# Mutations in a nanobody against an Anaerococcus protein

The target is a putative Se/S carrier protein-like domain-containing protein from Anaerococcus, or possibly one domain of it.

Target sequence: MLGEDFVLFSFEKFEDPAAALDKLKNFDKARLIPLPPEIDAGCGYALRIREKDLTKALAILEESDYDGIFLMERDKNGRRVISSYVF

Starting nanobody: EVQLVESGGGVVQPGGSLRLSCAASGFTFSEYVMYWYRQAAGIERELIASILNRRVIYYVDSVKGRFTISRDNSENTMYLQMNSLRAEDTGLYYCAAKRPKPSPSSGVGAMDYWGQGTLVTVSS

The target's site includes a helical stretch from Glu51 to Ala59, the segment that follows it, and the tail residues Tyr85 and Phe87. Numbering is sequential along each chain and follows no antibody scheme. All structures and binding effects here are model predictions, so experiments might disagree. Each candidate carries one or more binder mutations and is compared with the reference, the best design so far.

1. Gly109 in the binder's CDR3 loop only grazes target Glu62. What does G109N do? Prediction: It is expected to reduce affinity. Asn109 finds no lasting partner, and binder Ala110 loses contact with target Ala59. The loop may need glycine's flexibility.

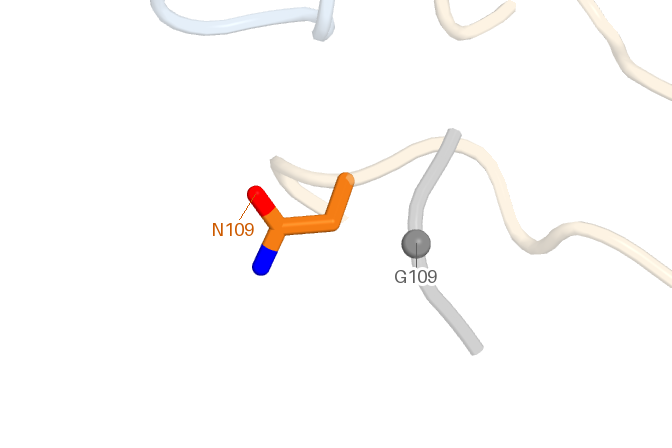
G109N, with the old binder overlaid on the new pose, the old side chain gray and the new orange; target residues, otherwise blue, are too distant to appear. Here and below, any dashes link polar atoms that lie close in one sampled model; the text follows the consensus of the predictions, so the two can differ.

2. Binder Ala110, also in CDR3, rests against target Ala59. How does A110S fare? Prediction: The candidate is less likely to bind, by the model. Ser110 only brushes target Leu58, Ala59 and Glu62, suggesting that its hydroxyl disturbs a small nonpolar contact.

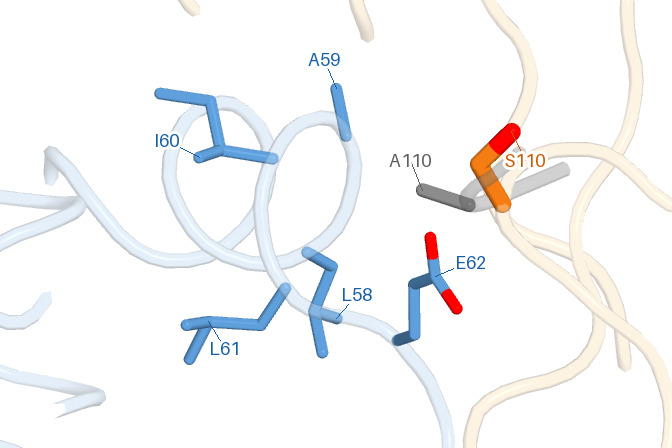
A110S beside target residues Leu58 through Glu62.

3. Arg55 in CDR2 forms salt bridges with target Asp5 and Glu51. What follows from R55D? Prediction: The mutation is predicted to diminish binding. Asp55 holds no stable contact, probably because these acidic neighbors repel another negative charge.

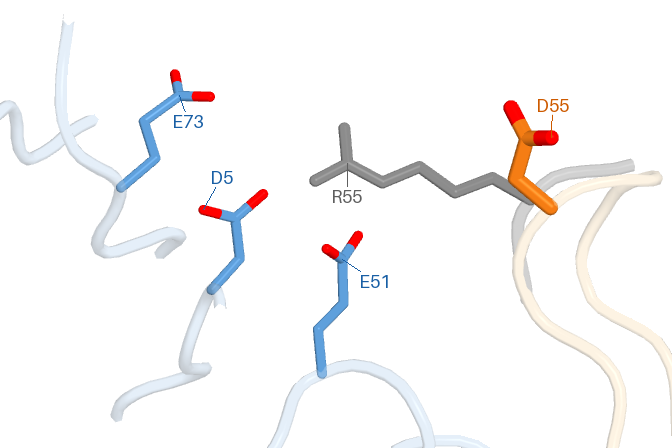
R55D with target Asp5, Glu51 and Glu73.

4. What if G109Y replaces the CDR3 glycine that skims target Glu62? Prediction: This is predicted to be deleterious. Tyr109 lies against target Glu63, but binder Ala110 leaves target Ala59. As with asparagine, a side chain here may distort the loop.

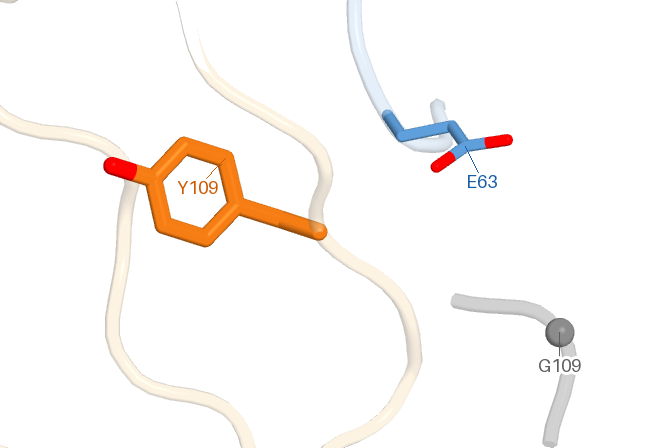
G109Y near target Glu63, with the old binder overlaid on the new pose.

5. Lys98 in CDR3 lies along target Leu58 and hydrogen-bonds to the backbone of target Leu61. What is the effect of K98M? Prediction: The candidate is far less likely to bind, by the model, which finds no reliable way to place it on the target. Methionine resembles lysine in shape but cannot donate that hydrogen bond, which may be an anchor for the loop.

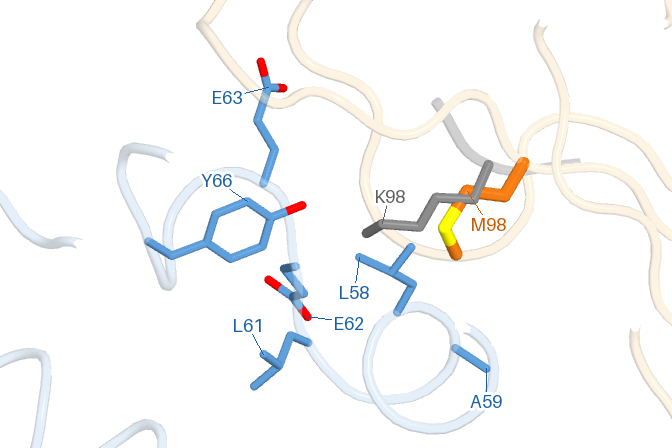
K98M with target residues including Leu58, Leu61 and Glu63.

6. Tyr58 in CDR2 leans on target Lys56. How does Y58L compare? Prediction: It is expected to reduce affinity. Leu58 of the binder still meets target Lys56, and binder Ser50 settles against target Thr55, so the contacts offer no clear explanation. A flat aromatic ring may simply suit the lysine side chain better.

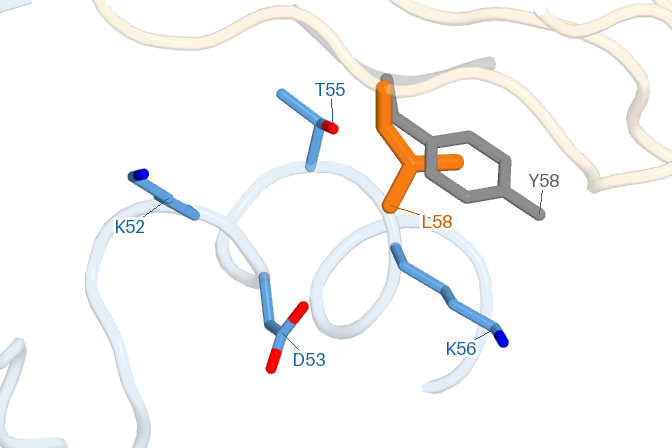
Y58L with target Lys52, Asp53, Thr55 and Lys56.

7. Tyr35 in CDR1 contacts target Thr55 and Ala59 and hydrogen-bonds to the Thr55 backbone. What does Y35D do? Prediction: It is predicted to diminish binding sharply. No convincing bound arrangement emerges. Aspartate probably lacks the reach and broad surface to cover this helix, and it brings a charge that is costly to bury.

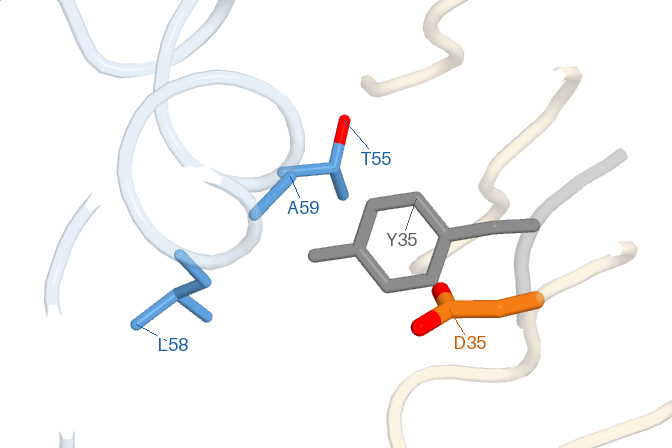
Y35D with target Thr55, Leu58 and Ala59.

8. Asp112 in CDR3 sits near target Glu63, which is also negatively charged. What comes of D112S? Prediction: The mutation is predicted to be beneficial, and it enters the reference. Ser112 makes only glancing contact with Glu63, so the gain probably comes from relieving repulsion.

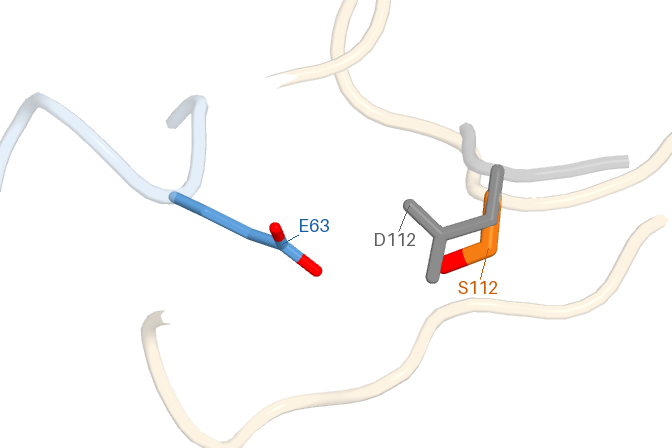
D112S near target Glu63.

9. Glu31 in CDR1 has no lasting contact with the target. How does E31Q fare? Prediction: By the model, this candidate is less likely to bind. Gln31 just reaches target Phe87, while binder Ala110 parts from target Ala59. These small changes do not clearly account for the result.

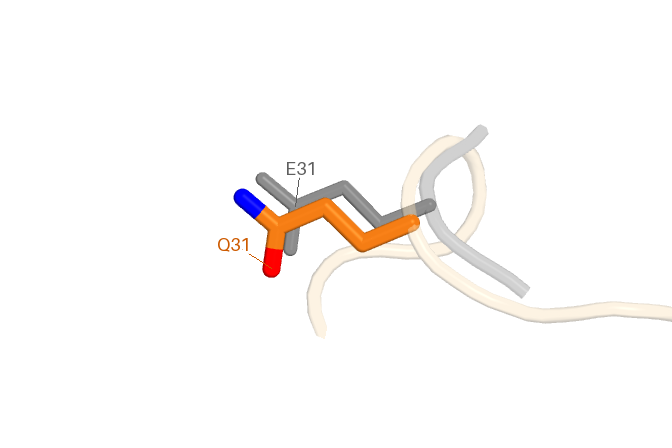
E31Q, with no target residue near enough to be drawn.

10. Pro102 in CDR3 rests on target Tyr66 and Asp67. What happens with P102S? Prediction: It is predicted to be deleterious. Ser102 keeps no stable contact, although binder Lys101 moves against both target residues. A small polar side chain probably offers too little surface to hold this part of the loop in place.

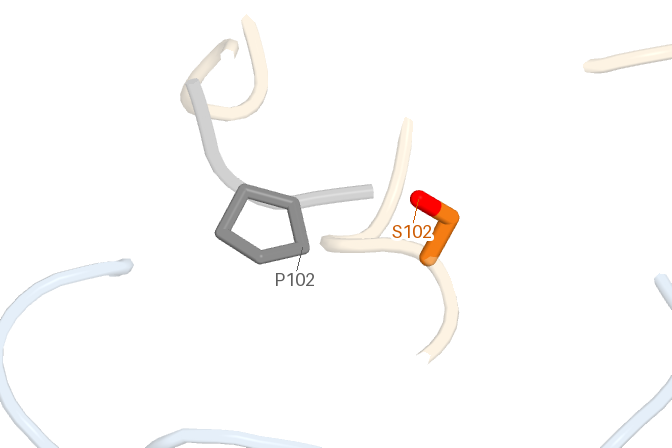
P102S, with the old binder overlaid on the new pose and no target residue near enough to be drawn.

11. Val56 in CDR2 sits against target Glu51. What does V56S bring? Prediction: It is expected to reduce affinity greatly. Ser56 hydrogen-bonds to target Tyr85, but the packing against Glu51 is gone, as is that of binder Ala110 against target Ala59. The new bond seems a poor substitute for valine's nonpolar bulk.

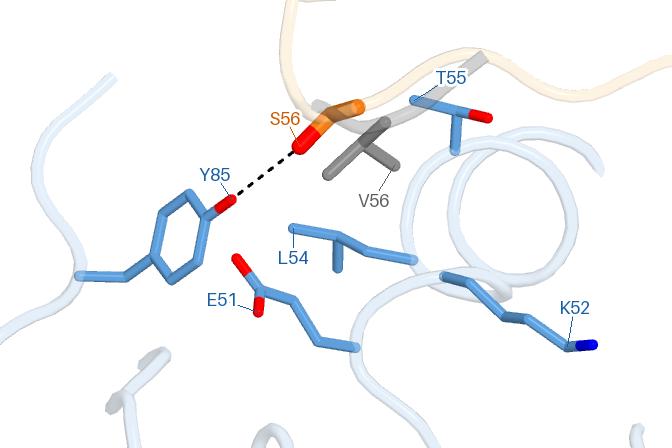
V56S with target residues including Glu51, Lys52 and Tyr85.

12. Ser105 and Ser112 in CDR3 each lightly touch target Glu63. What do S105V and S112R do together? Prediction: The pair is predicted to diminish binding. Val105 has no steady partner, and Arg112 hydrogen-bonds to the backbone of target Ala59. Binder Ala110 and Met111 both leave Ala59, with Met111 moving to target Glu63, while binder Lys101 reaches target Phe87. Arginine may crowd its neighbors, but neither mutation can be blamed alone.

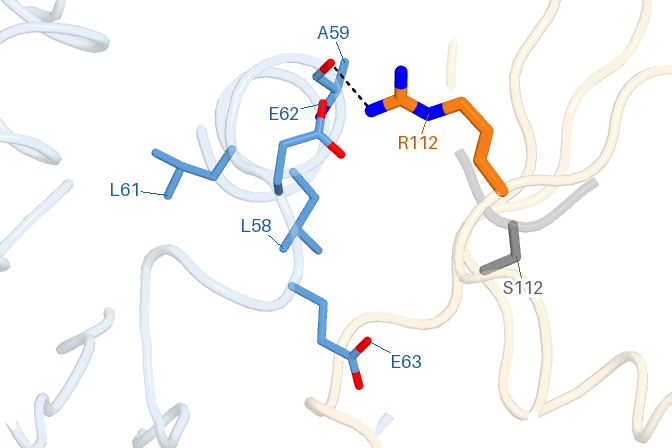
S112R with target residues including Leu58, Ala59 and Glu63.

13. In the present reference, binder Lys98 contacts target Leu58 and hydrogen-bonds to the backbones of Leu58 and Leu61. How does K98L compare? Prediction: It is expected to reduce affinity. Leu98 still touches Leu58 but makes neither bond, and the binder shifts. Binder Lys101 gains hydrogen bonds to the target backbone at Glu63 and Tyr66, while binder Tyr35 loses its bond to target Ala59, Pro100 its bond to target Tyr66, and Pro102 its packing there. As with methionine, a nonpolar side chain apparently cannot stand in for lysine's amino group.

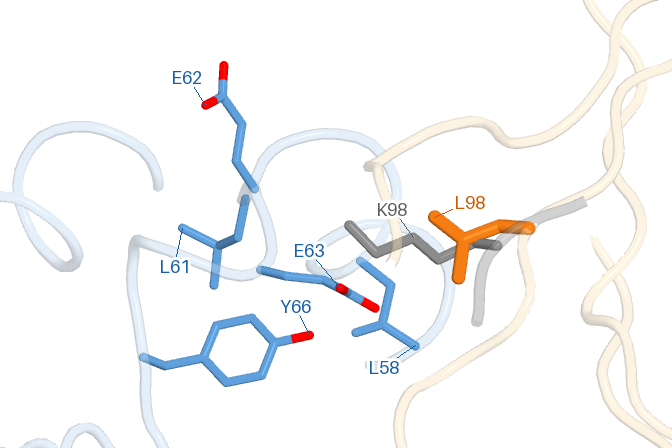
K98L with target residues including Leu58, Leu61 and Tyr66.

14. What if P102L replaces the CDR3 proline lying against target Tyr66 and Asp67? Prediction: It is predicted to boost binding, and it joins D112S in the reference. Leu102 nestles against target Ile69, Tyr85 and Phe87 and forms a backbone-to-backbone hydrogen bond with Ile69. Binder Val33 now meets target Phe87, binder Leu52 meets target Leu54, and binder Lys101 bonds to the backbone of target Glu63. In exchange, binder Pro100 gives up its bond to target Tyr66, and binder Ala110 and Met111 leave target Ala59. Leucine probably suits this hydrophobic patch. It also has the backbone NH that proline lacks, but so does serine, so that alone seems insufficient.

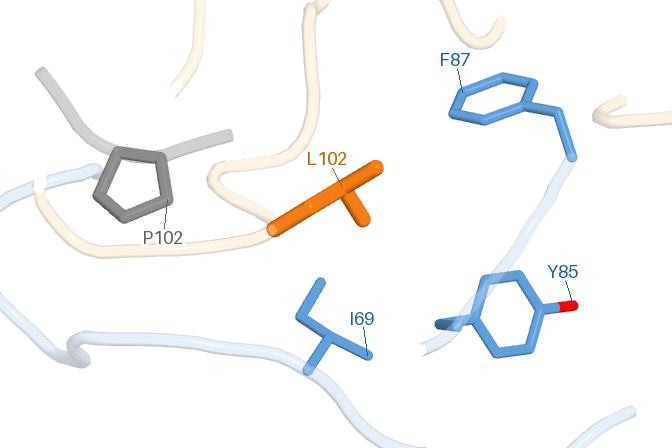
P102L with target Ile69, Tyr85 and Phe87, the old binder overlaid on the new pose.

15. Ser30 in CDR1 grazes target Phe87, and binder Gly109 now has no stable target contact. What follows from S30R with G109N? Prediction: The combination is predicted to be deleterious. Arg30 only skims Phe87, as Asn109 does target Glu63. Binder Arg55 regains a salt bridge with target Asp5, but the newly made contacts of binder Val33 and Leu52 are lost. G109N was unfavorable on its own earlier and may contribute, while the role of S30R is unresolved.

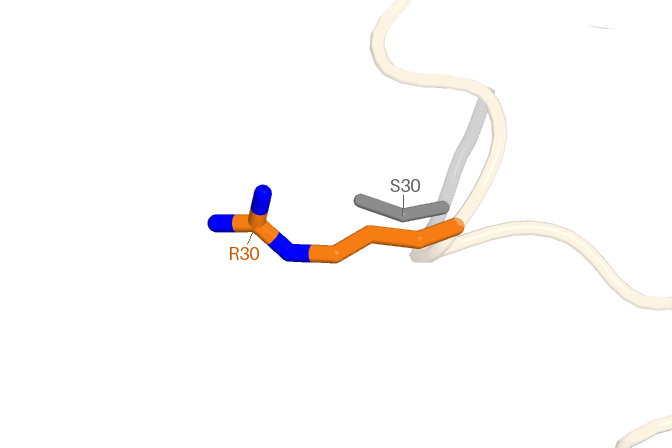
S30R, with no target residue near enough to be drawn.

16. Binder Ala110 no longer has a steady target partner. What does A110S do in this setting? Prediction: It is predicted to be neutral, and the reference is unchanged. Ser110 makes no lasting contact either. Unlike in candidate 2, there is no packing against target Ala59 to lose, which may explain the difference.

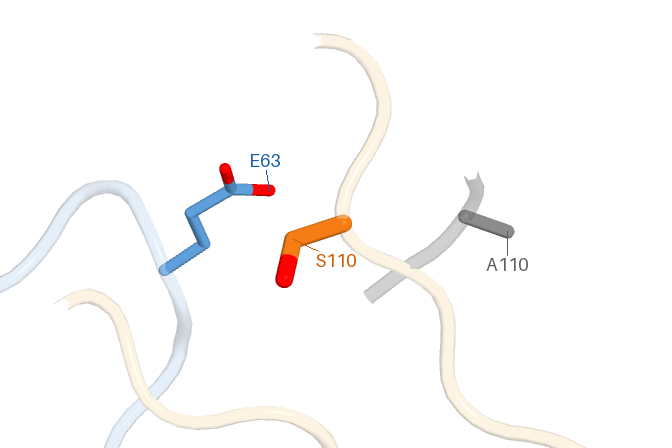
A110S near target Glu63.

17. Val56 in CDR2 now lies against target Glu51 and Lys52. How does V56N fare? Prediction: The candidate is much less likely to bind, by the model. Asn56 hydrogen-bonds to the Glu51 backbone but loses valine's packing, while binder Val33 leaves target Phe87 and binder Leu52 leaves target Leu54. As with serine, a polar side chain seems unable to replace a snug nonpolar fit.

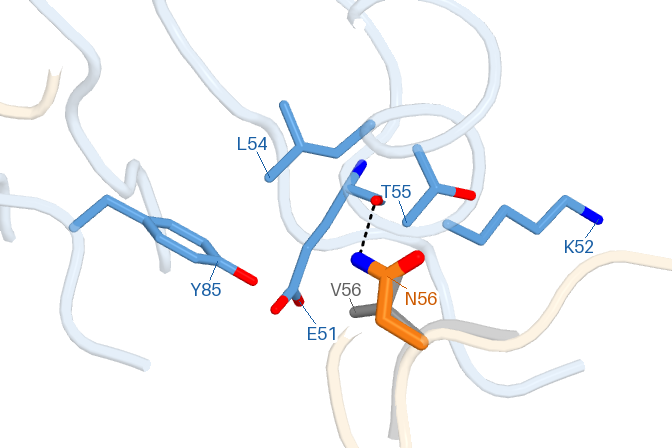
V56N with target residues including Glu51, Lys52 and Leu54.

18. Neither Ala110 nor Ser112 in CDR3 holds a stable target contact in the reference. What do A110S and S112F do together? Prediction: They are expected to enhance affinity, and both are kept. Phe112 rests on target Ala59, and Ser110 brushes target Glu63. The backbone of binder Gly109 bonds to Glu63 and binder Ser50 settles against target Thr55, while packing is lost between binder Lys98 and target Leu58 and between binder Met111 and Glu63. Since A110S alone was neutral on this reference, phenylalanine covering Ala59 is the likelier source of the gain, though the two may cooperate.

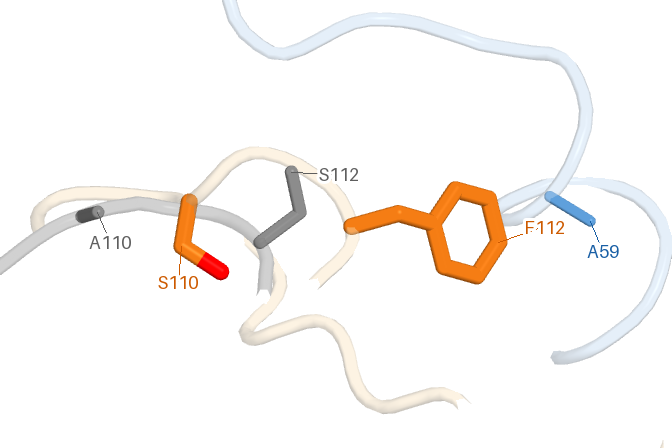
S112F and A110S with target Ala59.

Candidate 18 is the best design overall. It differs from the start by P102L, A110S and D112F, the last reached by way of serine, and it is far more likely to bind, by the model.

Final nanobody: EVQLVESGGGVVQPGGSLRLSCAASGFTFSEYVMYWYRQAAGIERELIASILNRRVIYYVDSVKGRFTISRDNSENTMYLQMNSLRAEDTGLYYCAAKRPKLSPSSGVGSMFYWGQGTLVTVSS

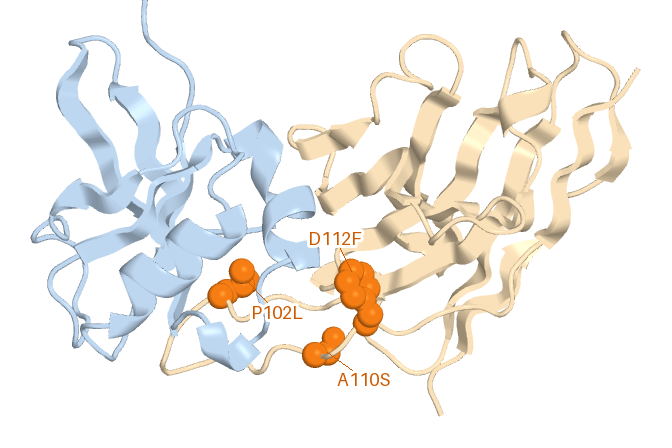
The final complex, with the target pale blue, the binder pale orange and the side chains that differ from the start as orange spheres.

The predictions favor a binder that holds the target helix through Tyr35 and Lys98, whose side chains hydrogen-bond to the target backbone. In CDR2 they favor a positive Arg55 facing target Asp5 and Glu51, a nonpolar Val56 against target Glu51 and Lys52, and an aromatic Tyr58 on target Lys56. In CDR3 they favor hydrophobic side chains at two places: Leu102 against target Ile69 and Phe87, and Phe112, seen together with Ser110, over target Ala59.

They disfavor aspartate at binder positions 35, 55 and 112, nonpolar replacements for Lys98, small polar residues at 56 and 102, and larger residues in place of Gly109. At this site, a new hydrogen bond is not expected to make up for the loss of a well-fitted nonpolar contact.